Side chains at the interface between a nanobody and RodA

A helical leucine, approached by two binder loops, is the landmark of this site on the rod shape-determining protein RodA from Eikenella corrodens. Nearby run a histidine-bearing loop and a short strand. The binder is a nanobody, and both chains are numbered sequentially. All structures and outcomes are computed rather than measured, so every verdict on binding is a prediction.

Target sequence: MLIQEHQPTSACHIDHYQPGQIEIDGHTYRQAVLLDGGGGVQTVNLHSAAELQAADLALAAASRPEVILIGTGERQQFLHPRIAAAASGIGVECMHTAAAVRTYLLLQSEGRRIWAWLWP

Starting nanobody: DVQLVESGGGVVQPGGSLRLSCVASGYISSFHATGWYRQAPGKEREKVAHIYINGRTYYADSAKGRFTISRDESKNTVYLQMNSLRPEDTAAYYCRASDFYALSAYWGQGTLVTVSS

Backbone model:
């Protein structure tokens, strides 16, 4: 399949990250964001990744990303295995946000479709 | 410090072509992505085209089919070839390069493109 030769119509570019803020396409966010692989940025009203539920992971998996990426903020947090399992075989990668941003940029350069929650 | 210098802007008639250049002071191939944004008077800055470290490209819908981004590592330069220019392409064009390790982007000072009869 040659889908990897088609770029998303609008792809988010993360310009900067430091603890407490993420800059995406010239806009600054000081709360969690969702990058859903379609190029849009949505703000998320969850204070930490620990608030994600199985239904959230199932919804993310339904969009069929190649990977679900979770940046847990300045400190590493762990997702309960039961919650991660709701992603139905799609890899869930959970790490502190600096690492998640680097992973996002790498996967984006490879043409991967990424679902990402990022806490600043 | 990384510096990006744009050139190649100017005044052109509708349907014309321009080639923009962005020369980097560091190795352009070491950036995660390098490319172009533009800002028309009274508008927010918007993406135009980017080339990733591995050579893959991205184009905004407004650029697809008319603009081509390319990279010449020997000259440490990224080009934007703009064909079939329209008045709505009138803007200041800014080079942007993303630094993977610093998690920051660098911006040039801009080069003006005016498309008018």
């Amino acid at each position: 399949m040659l889908i990897q030769e088609h770029q998303p119509t609008s792809a988010c570019h993360i310009d900067h990250y430091q603890p407490g803020q993420i800059e995406i396409d010239g806009h600054t966010y000081r709360q969690a964001v969702l990058l859903d692989g379609g190029g849009g940025v949505q703000t998320v009203n969850l204070h930490s990744a620990a608030e994600l539920q199985a239904a959230d992971l199932a919804l993310a998996a339904a969009s069929r990303p190649e990977v679900i990426l979770i940046g847990t903020g300045e400190r590493q947090q762990f997702l309960h295995p039961r919650i991660a399992a709701a992603a139905s075989g799609i890899g869930v990668e959970c790490m502190h946000t600096a690492a998640a941003v680097r992973t996002y940029l790498l996967l984006q350069s490879e043409g991967r479709r990424i679902w990402a929650w990022l806490w600043p | 410090d990384v510096q990006l210098v744009e050139s190649g802007g100017g005044v052109v008639q509708p349907g014309g072509s321009l080639r923009l250049s962005c020369v980097a002071s560091g190795y352009i191939s070491s950036f995660h992505a390098t490319g172009w944004y533009r800002q028309a008077p009274g508008k927010e800055r918007e993406k135009v085209a980017h080339i990733y470290i591995n050579g893959r490209t991205y184009y905004a819908d407004s650029a697809k089919g008319r603009f081509t981004i390319s990279r010449d590592e020997s000259k440490n330069t990224v080009y934007l070839q703009m064909n079939s220019l329209r008045p709505e392409d009138t803007a200041a064009y800014y080079c942007r390069a993303s630094d993977f390790y610093a998690l920051s982007a660098y911006w040039g000072q801009g080069t003006l493109v005016t498309v008018s009869s």

That leucine, target Leu105, initially meets binder His32 in CDR1 and Phe100 in CDR3. The CDR3 backbone also pairs with the target strand from Asp15 to Tyr17, while CDR2 covers the helix end around target Ser109. Each mutant is made from the best binder so far, the incumbent, and compared with it.

Y52K replaces a CDR2 tyrosine that hydrogen-bonds to target His13 and rests against Gln108 and Ser109. Introducing it decreases predicted affinity. The mutant has no reliable placement, but a flexible, charged chain is plausibly a poor substitute for a flat ring against the helix.

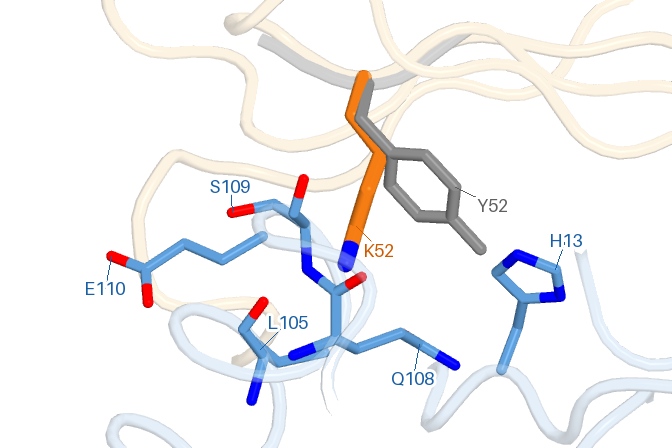
Y52K is overlaid on the earlier pose near target His13, Gln108 and Ser109, with the old side chain gray, the new orange and target residues blue. Throughout, dashed lines are the polar contacts of just the one model drawn; some don't hold up in repeat predictions, and the text doesn't count them.

S104T adds a methyl group to a CDR3 serine that hydrogen-bonds to target His16. With it, the binder is predicted to grip better, and this mutant becomes the incumbent. Threonine keeps the bond and also leans on His16, while new hydrogen bonds join binder Tyr37 to target His13 and binder Arg96 to the target Ile14 backbone. The branched side chain may steady the loop along the strand.

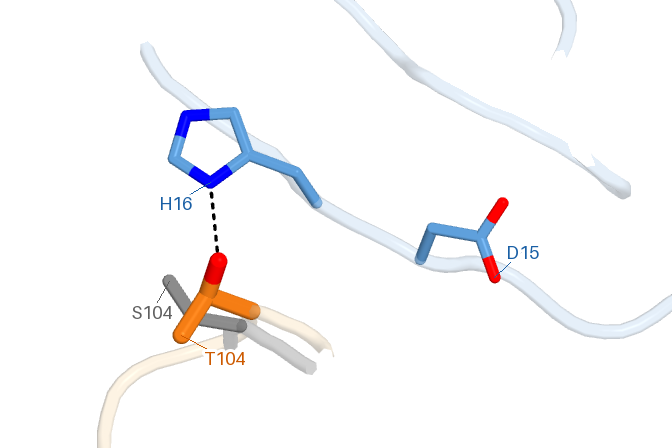
S104T is shown beside target Asp15 and His16.

Y101V alters a CDR3 tyrosine whose backbone hydrogen-bonds to target Arg102. Set against the incumbent, this mutant is a roughly equivalent binder in the model and is not kept. The backbone bond survives, suggesting that the ring matters little, although binder Arg96 loses its bond to target Ile14 and binder Leu103 its packing against target Tyr17.

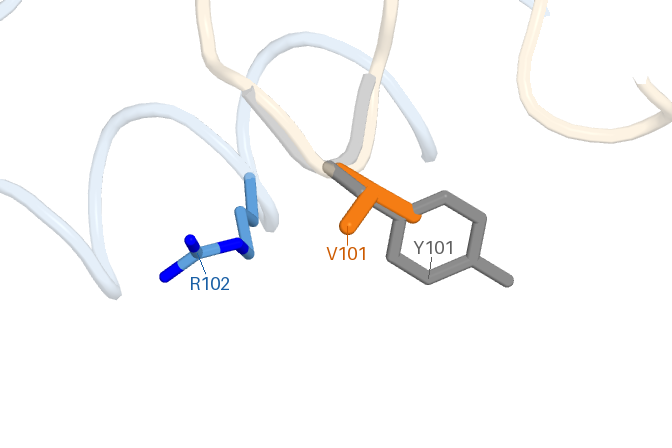
Y101V is shown beside target Arg102.

Y52N puts a short amide in place of the tyrosine lying against target Gln108 and Ser109. Predicted binding is greatly diminished. No dependable pose emerges, and asparagine is probably too small to cover the same surface.

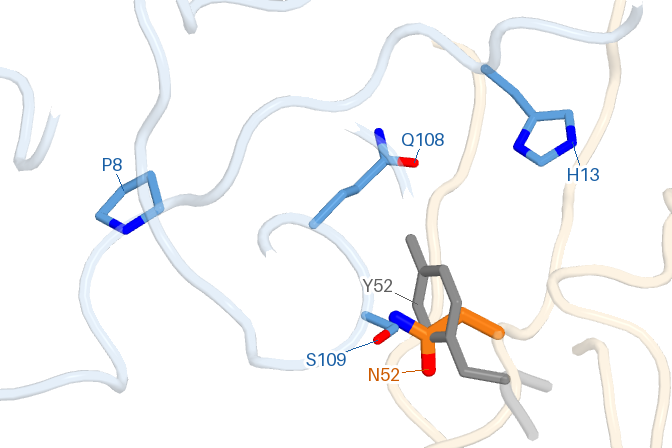
Y52N appears with target His13, Gln108 and Ser109.

Y59S shrinks a CDR2 tyrosine whose backbone initially bonded to target Gln7 but which has no stable contact in the incumbent. The modelled complex seems just as tightly bound, and the tyrosine stays. Serine makes no lasting contact either, consistent with a peripheral position.

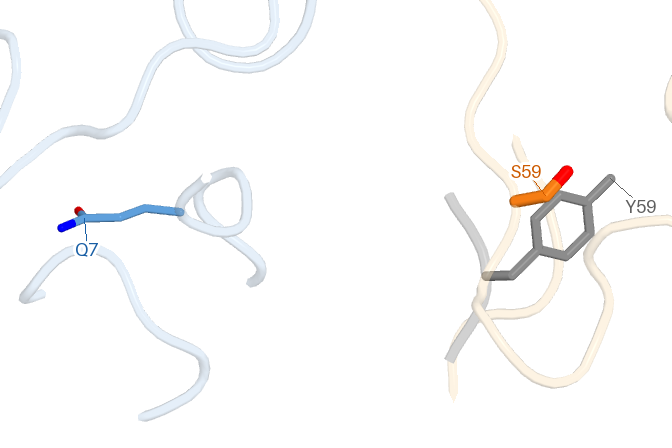
Y59S is shown near target Gln7.

Y101H places a smaller ring where the binder backbone bonds to target Arg102. Introducing it leaves predicted affinity essentially unchanged, so the incumbent stands. As with valine, the bond persists, apparently independent of the side chain.

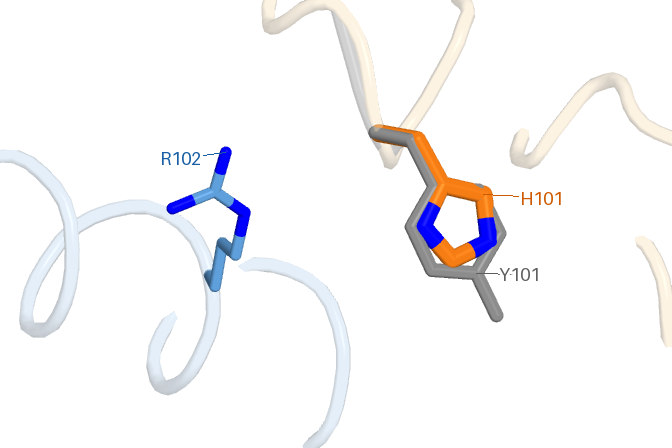
Y101H appears with target Arg102.

R96K changes the CDR3 arginine that touches target His13, bonds to the Ile14 backbone and forms a salt bridge with Asp15. With lysine, the binder is expected to grip about the same, and arginine is retained. Lysine keeps the salt bridge and lies against Asp15, but arginine's other contacts go, as does the bond from binder Tyr37 to target His13. Positive charge seems to be the main requirement.

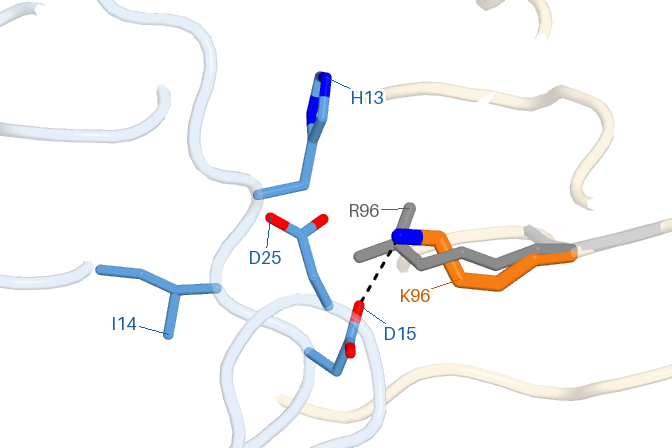
R96K is shown among target His13, Ile14, Asp15 and Asp25.

L103P replaces a CDR3 leucine whose backbone bonds to target His16 and Tyr17 and whose side chain nestles among Tyr17, Ala98, Val101 and Arg102. Against the incumbent, the mutant is predicted to be a far weaker binder. It cannot be placed with confidence. Proline lacks an amide hydrogen and restricts the backbone, so it could spoil both strand pairing and pocket filling.

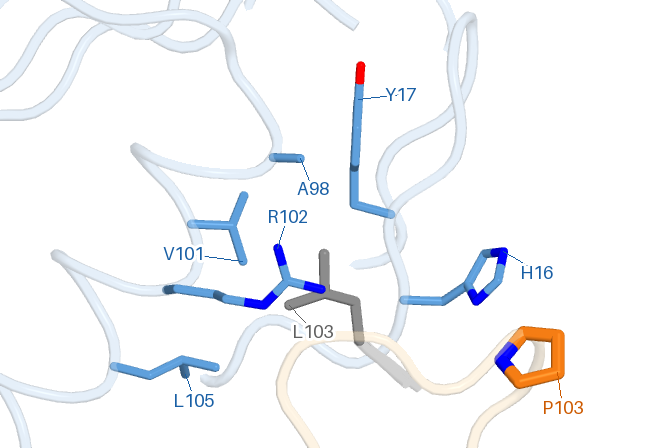
L103P is overlaid on the earlier pose among target His16, Tyr17, Ala98, Val101 and Arg102.

R56H concerns a CDR2 arginine that bonds to the backbone of target Ser109 and lies across Glu110 and Gly111. Computed binding is diminished by it. The pose is uncertain, but histidine, shorter and mostly neutral, probably suits the acidic end of this helix less well.

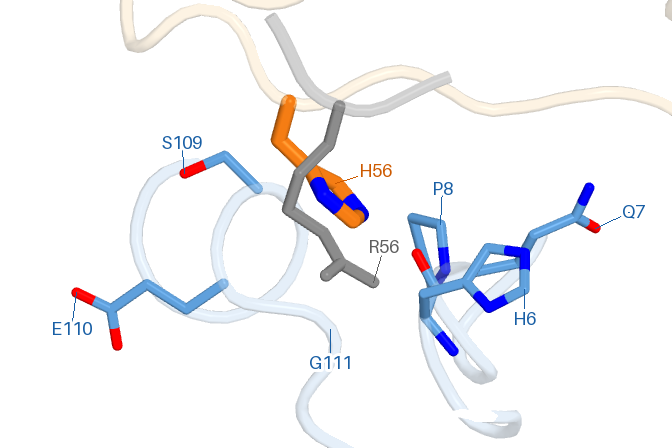
R56H appears with target Ser109, Glu110 and Gly111.

F100H swaps out the CDR3 phenylalanine resting on target Arg102 and Leu105. The modelled complex seems far more loosely bound, with no trustworthy arrangement. The leucine and the hydrocarbon stretch of the arginine likely prefer a nonpolar ring to a smaller, polar one.

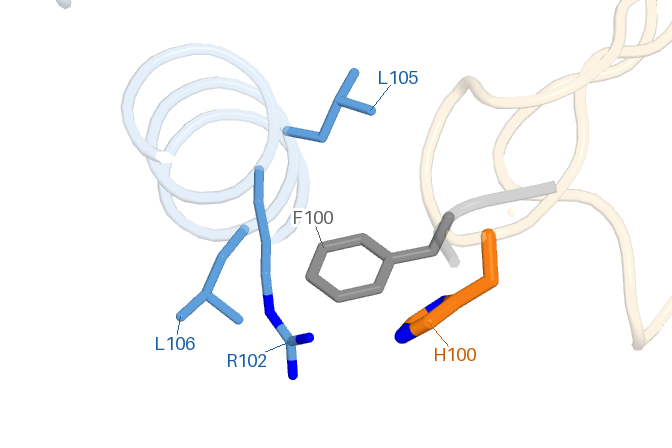
F100H is shown beside target Arg102, Leu105 and Leu106.

H32D replaces the CDR1 histidine that bonds to the backbone of target Leu105 and touches both that residue and Ser109. Introducing aspartate lowers predicted affinity and leaves the pose unresolved. A carboxylate cannot donate a hydrogen bond to a backbone carbonyl, and burying its charge beside leucine may be costly.

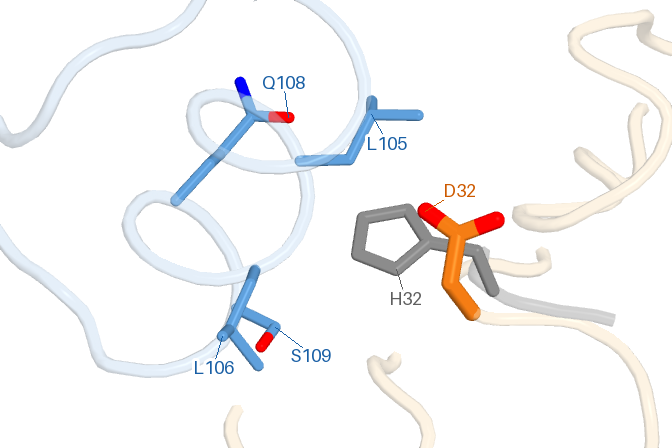
H32D appears with target Leu105, Leu106, Gln108 and Ser109.

Y58V trims a CDR2 tyrosine that touches target Ala11. With valine, the binder is predicted to grip far better, and the substitution joins S104T in the incumbent. Valine has no persistent target contact, and binder Arg56 stops packing against target Glu110, so the contacts do not explain the gain.

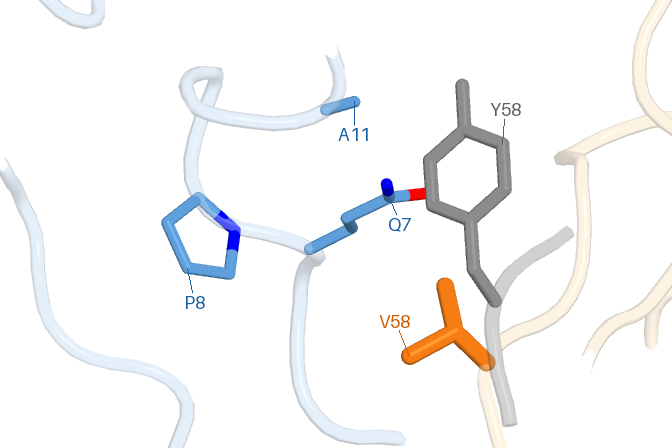
Y58V is shown near target Gln7, Pro8 and Ala11.

L103G removes the side chain seated among target Tyr17, Ala98, Val101 and Arg102. Set against the new incumbent, this mutant is a far weaker binder by prediction and finds no convincing pose. Unlike proline, glycine keeps its amide hydrogen, so backbone bonding capacity alone appears insufficient. An empty pocket and a floppier loop may both contribute.

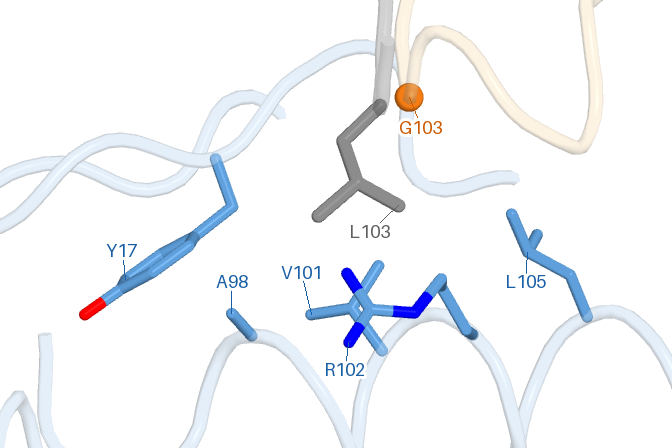
L103G appears among target Tyr17, Ala98, Val101 and Arg102.

Y59N revisits the CDR2 tyrosine that lacks a stable target partner. Predicted binding is practically unaffected, and the substitution is dropped. Asparagine, like serine, finds nothing to hold, which probably explains the tolerance.

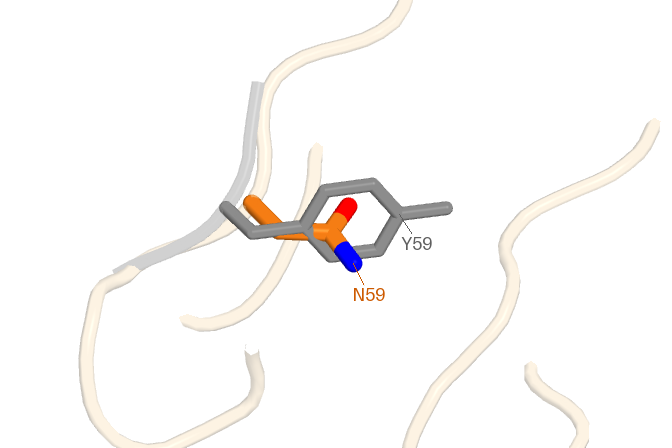
Y59N is shown with no target residue close enough to draw.

S98M lengthens a CDR3 serine that makes no consistent contact with the target. The modelled complex seems far more tightly bound, and methionine is carried forward. It reaches target Leu105, while binder Phe100 gains contact with target Leu106. The flexible, nonpolar chain likely extends the hydrophobic cover over the helix.

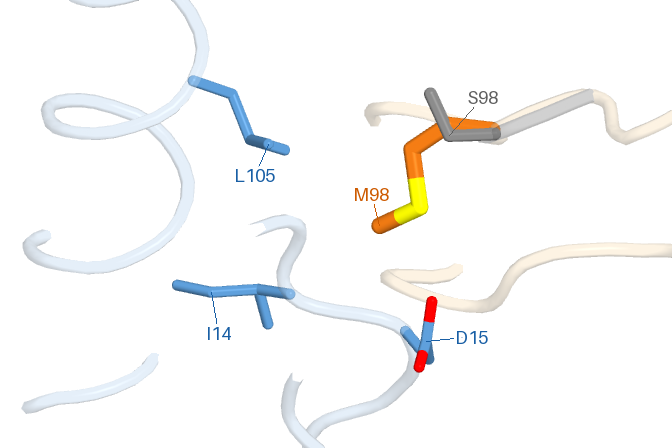
S98M appears with target Ile14, Asp15 and Leu105.

Y52D puts an acid in place of the ring against target Gln108 and Ser109. Introducing it sharply decreases predicted affinity. Aspartate only grazes Ser109 and the pose shifts, taking binder Lys47 and His50 off target His13 and breaking the Lys47 salt bridge to target Asp25. The ring may therefore help orient the whole nanobody.

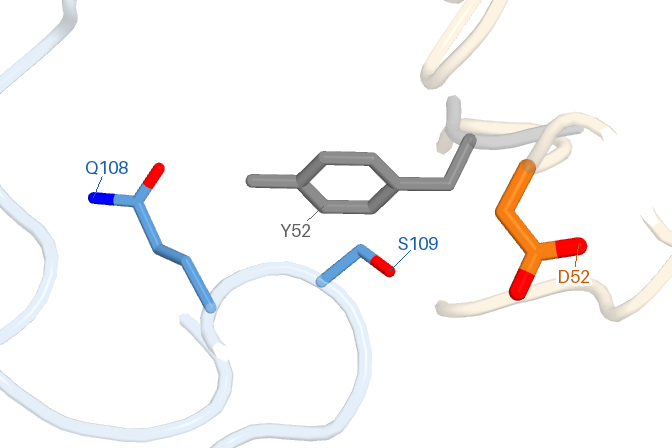
Y52D is shown beside target Gln108 and Ser109.

Y52S keeps a hydroxyl but removes that same ring from target Gln108 and Ser109. With serine, the binder is expected to grip far worse. Serine still touches Ser109, but the pose moves. Binder His50 leaves target His13 for Ser109, binder Asn54 loses its bond to the Ser109 backbone, and binder Lys47 loses its salt bridge to target Asp25. A hydroxyl apparently cannot replace the ring's breadth and reach.

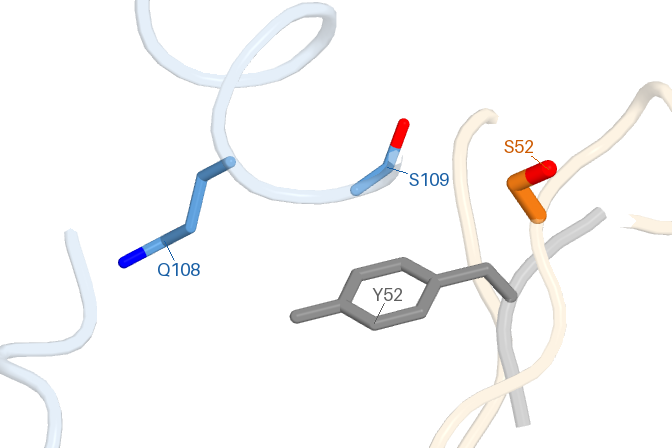
Y52S appears with target Gln108 and Ser109.

T104N exchanges the CDR3 threonine that hydrogen-bonds to target His16. Compared with the incumbent, the mutant is predicted to bind about equally and is not adopted. Asparagine preserves the bond. Serine also made it, so that bond alone does not explain the earlier gain, and a little extra bulk may help.

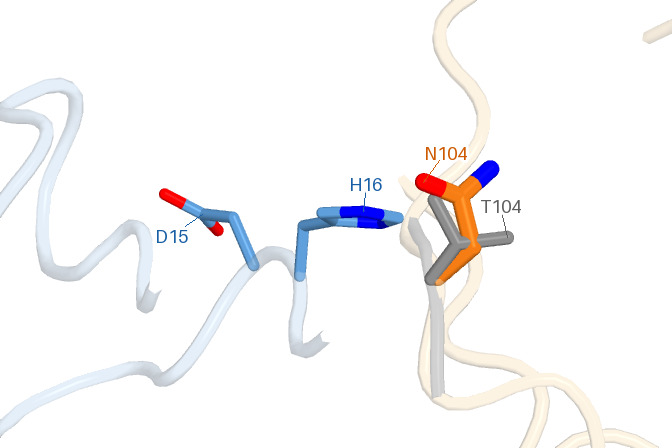
T104N is shown beside target Asp15 and His16.

The best design overall is Y58V+S98M+S104T, with a confidently modelled interface and far better predicted binding than the starting nanobody.

Final sequence: DVQLVESGGGVVQPGGSLRLSCVASGYISSFHATGWYRQAPGKEREKVAHIYINGRTVYADSAKGRFTISRDESKNTVYLQMNSLRPEDTAAYYCRAMDFYALTAYWGQGTLVTVSS

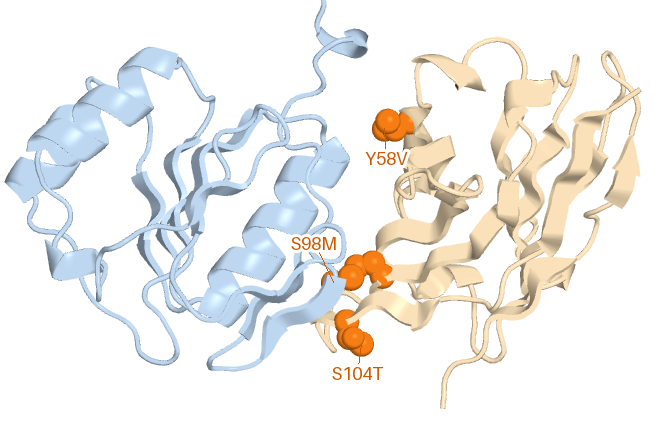
The final complex shows the target in pale blue and the binder in pale orange, with side chains that differ from the start as orange spheres.

The predictions favor a binder that pairs its CDR3 backbone with the target strand and covers the helix with nonpolar side chains. On the binder, that means leucine at 103 for the pocket beside target Tyr17, with methionine at 98 and phenylalanine at 100 over target Leu105. Toward the helix end, they favor histidine at 32, tyrosine at 52 and arginine at 56. Along the strand, binder position 96 takes arginine or lysine opposite target Asp15, and 104 takes threonine or asparagine opposite target His16. Valine is preferred to tyrosine at 58 for reasons that remain unclear, while 59 and 101 tolerate the replacements tried. The predictions argue against lysine or small polar residues at 52, proline or glycine at 103, histidine at 56 or 100, and aspartate at 32.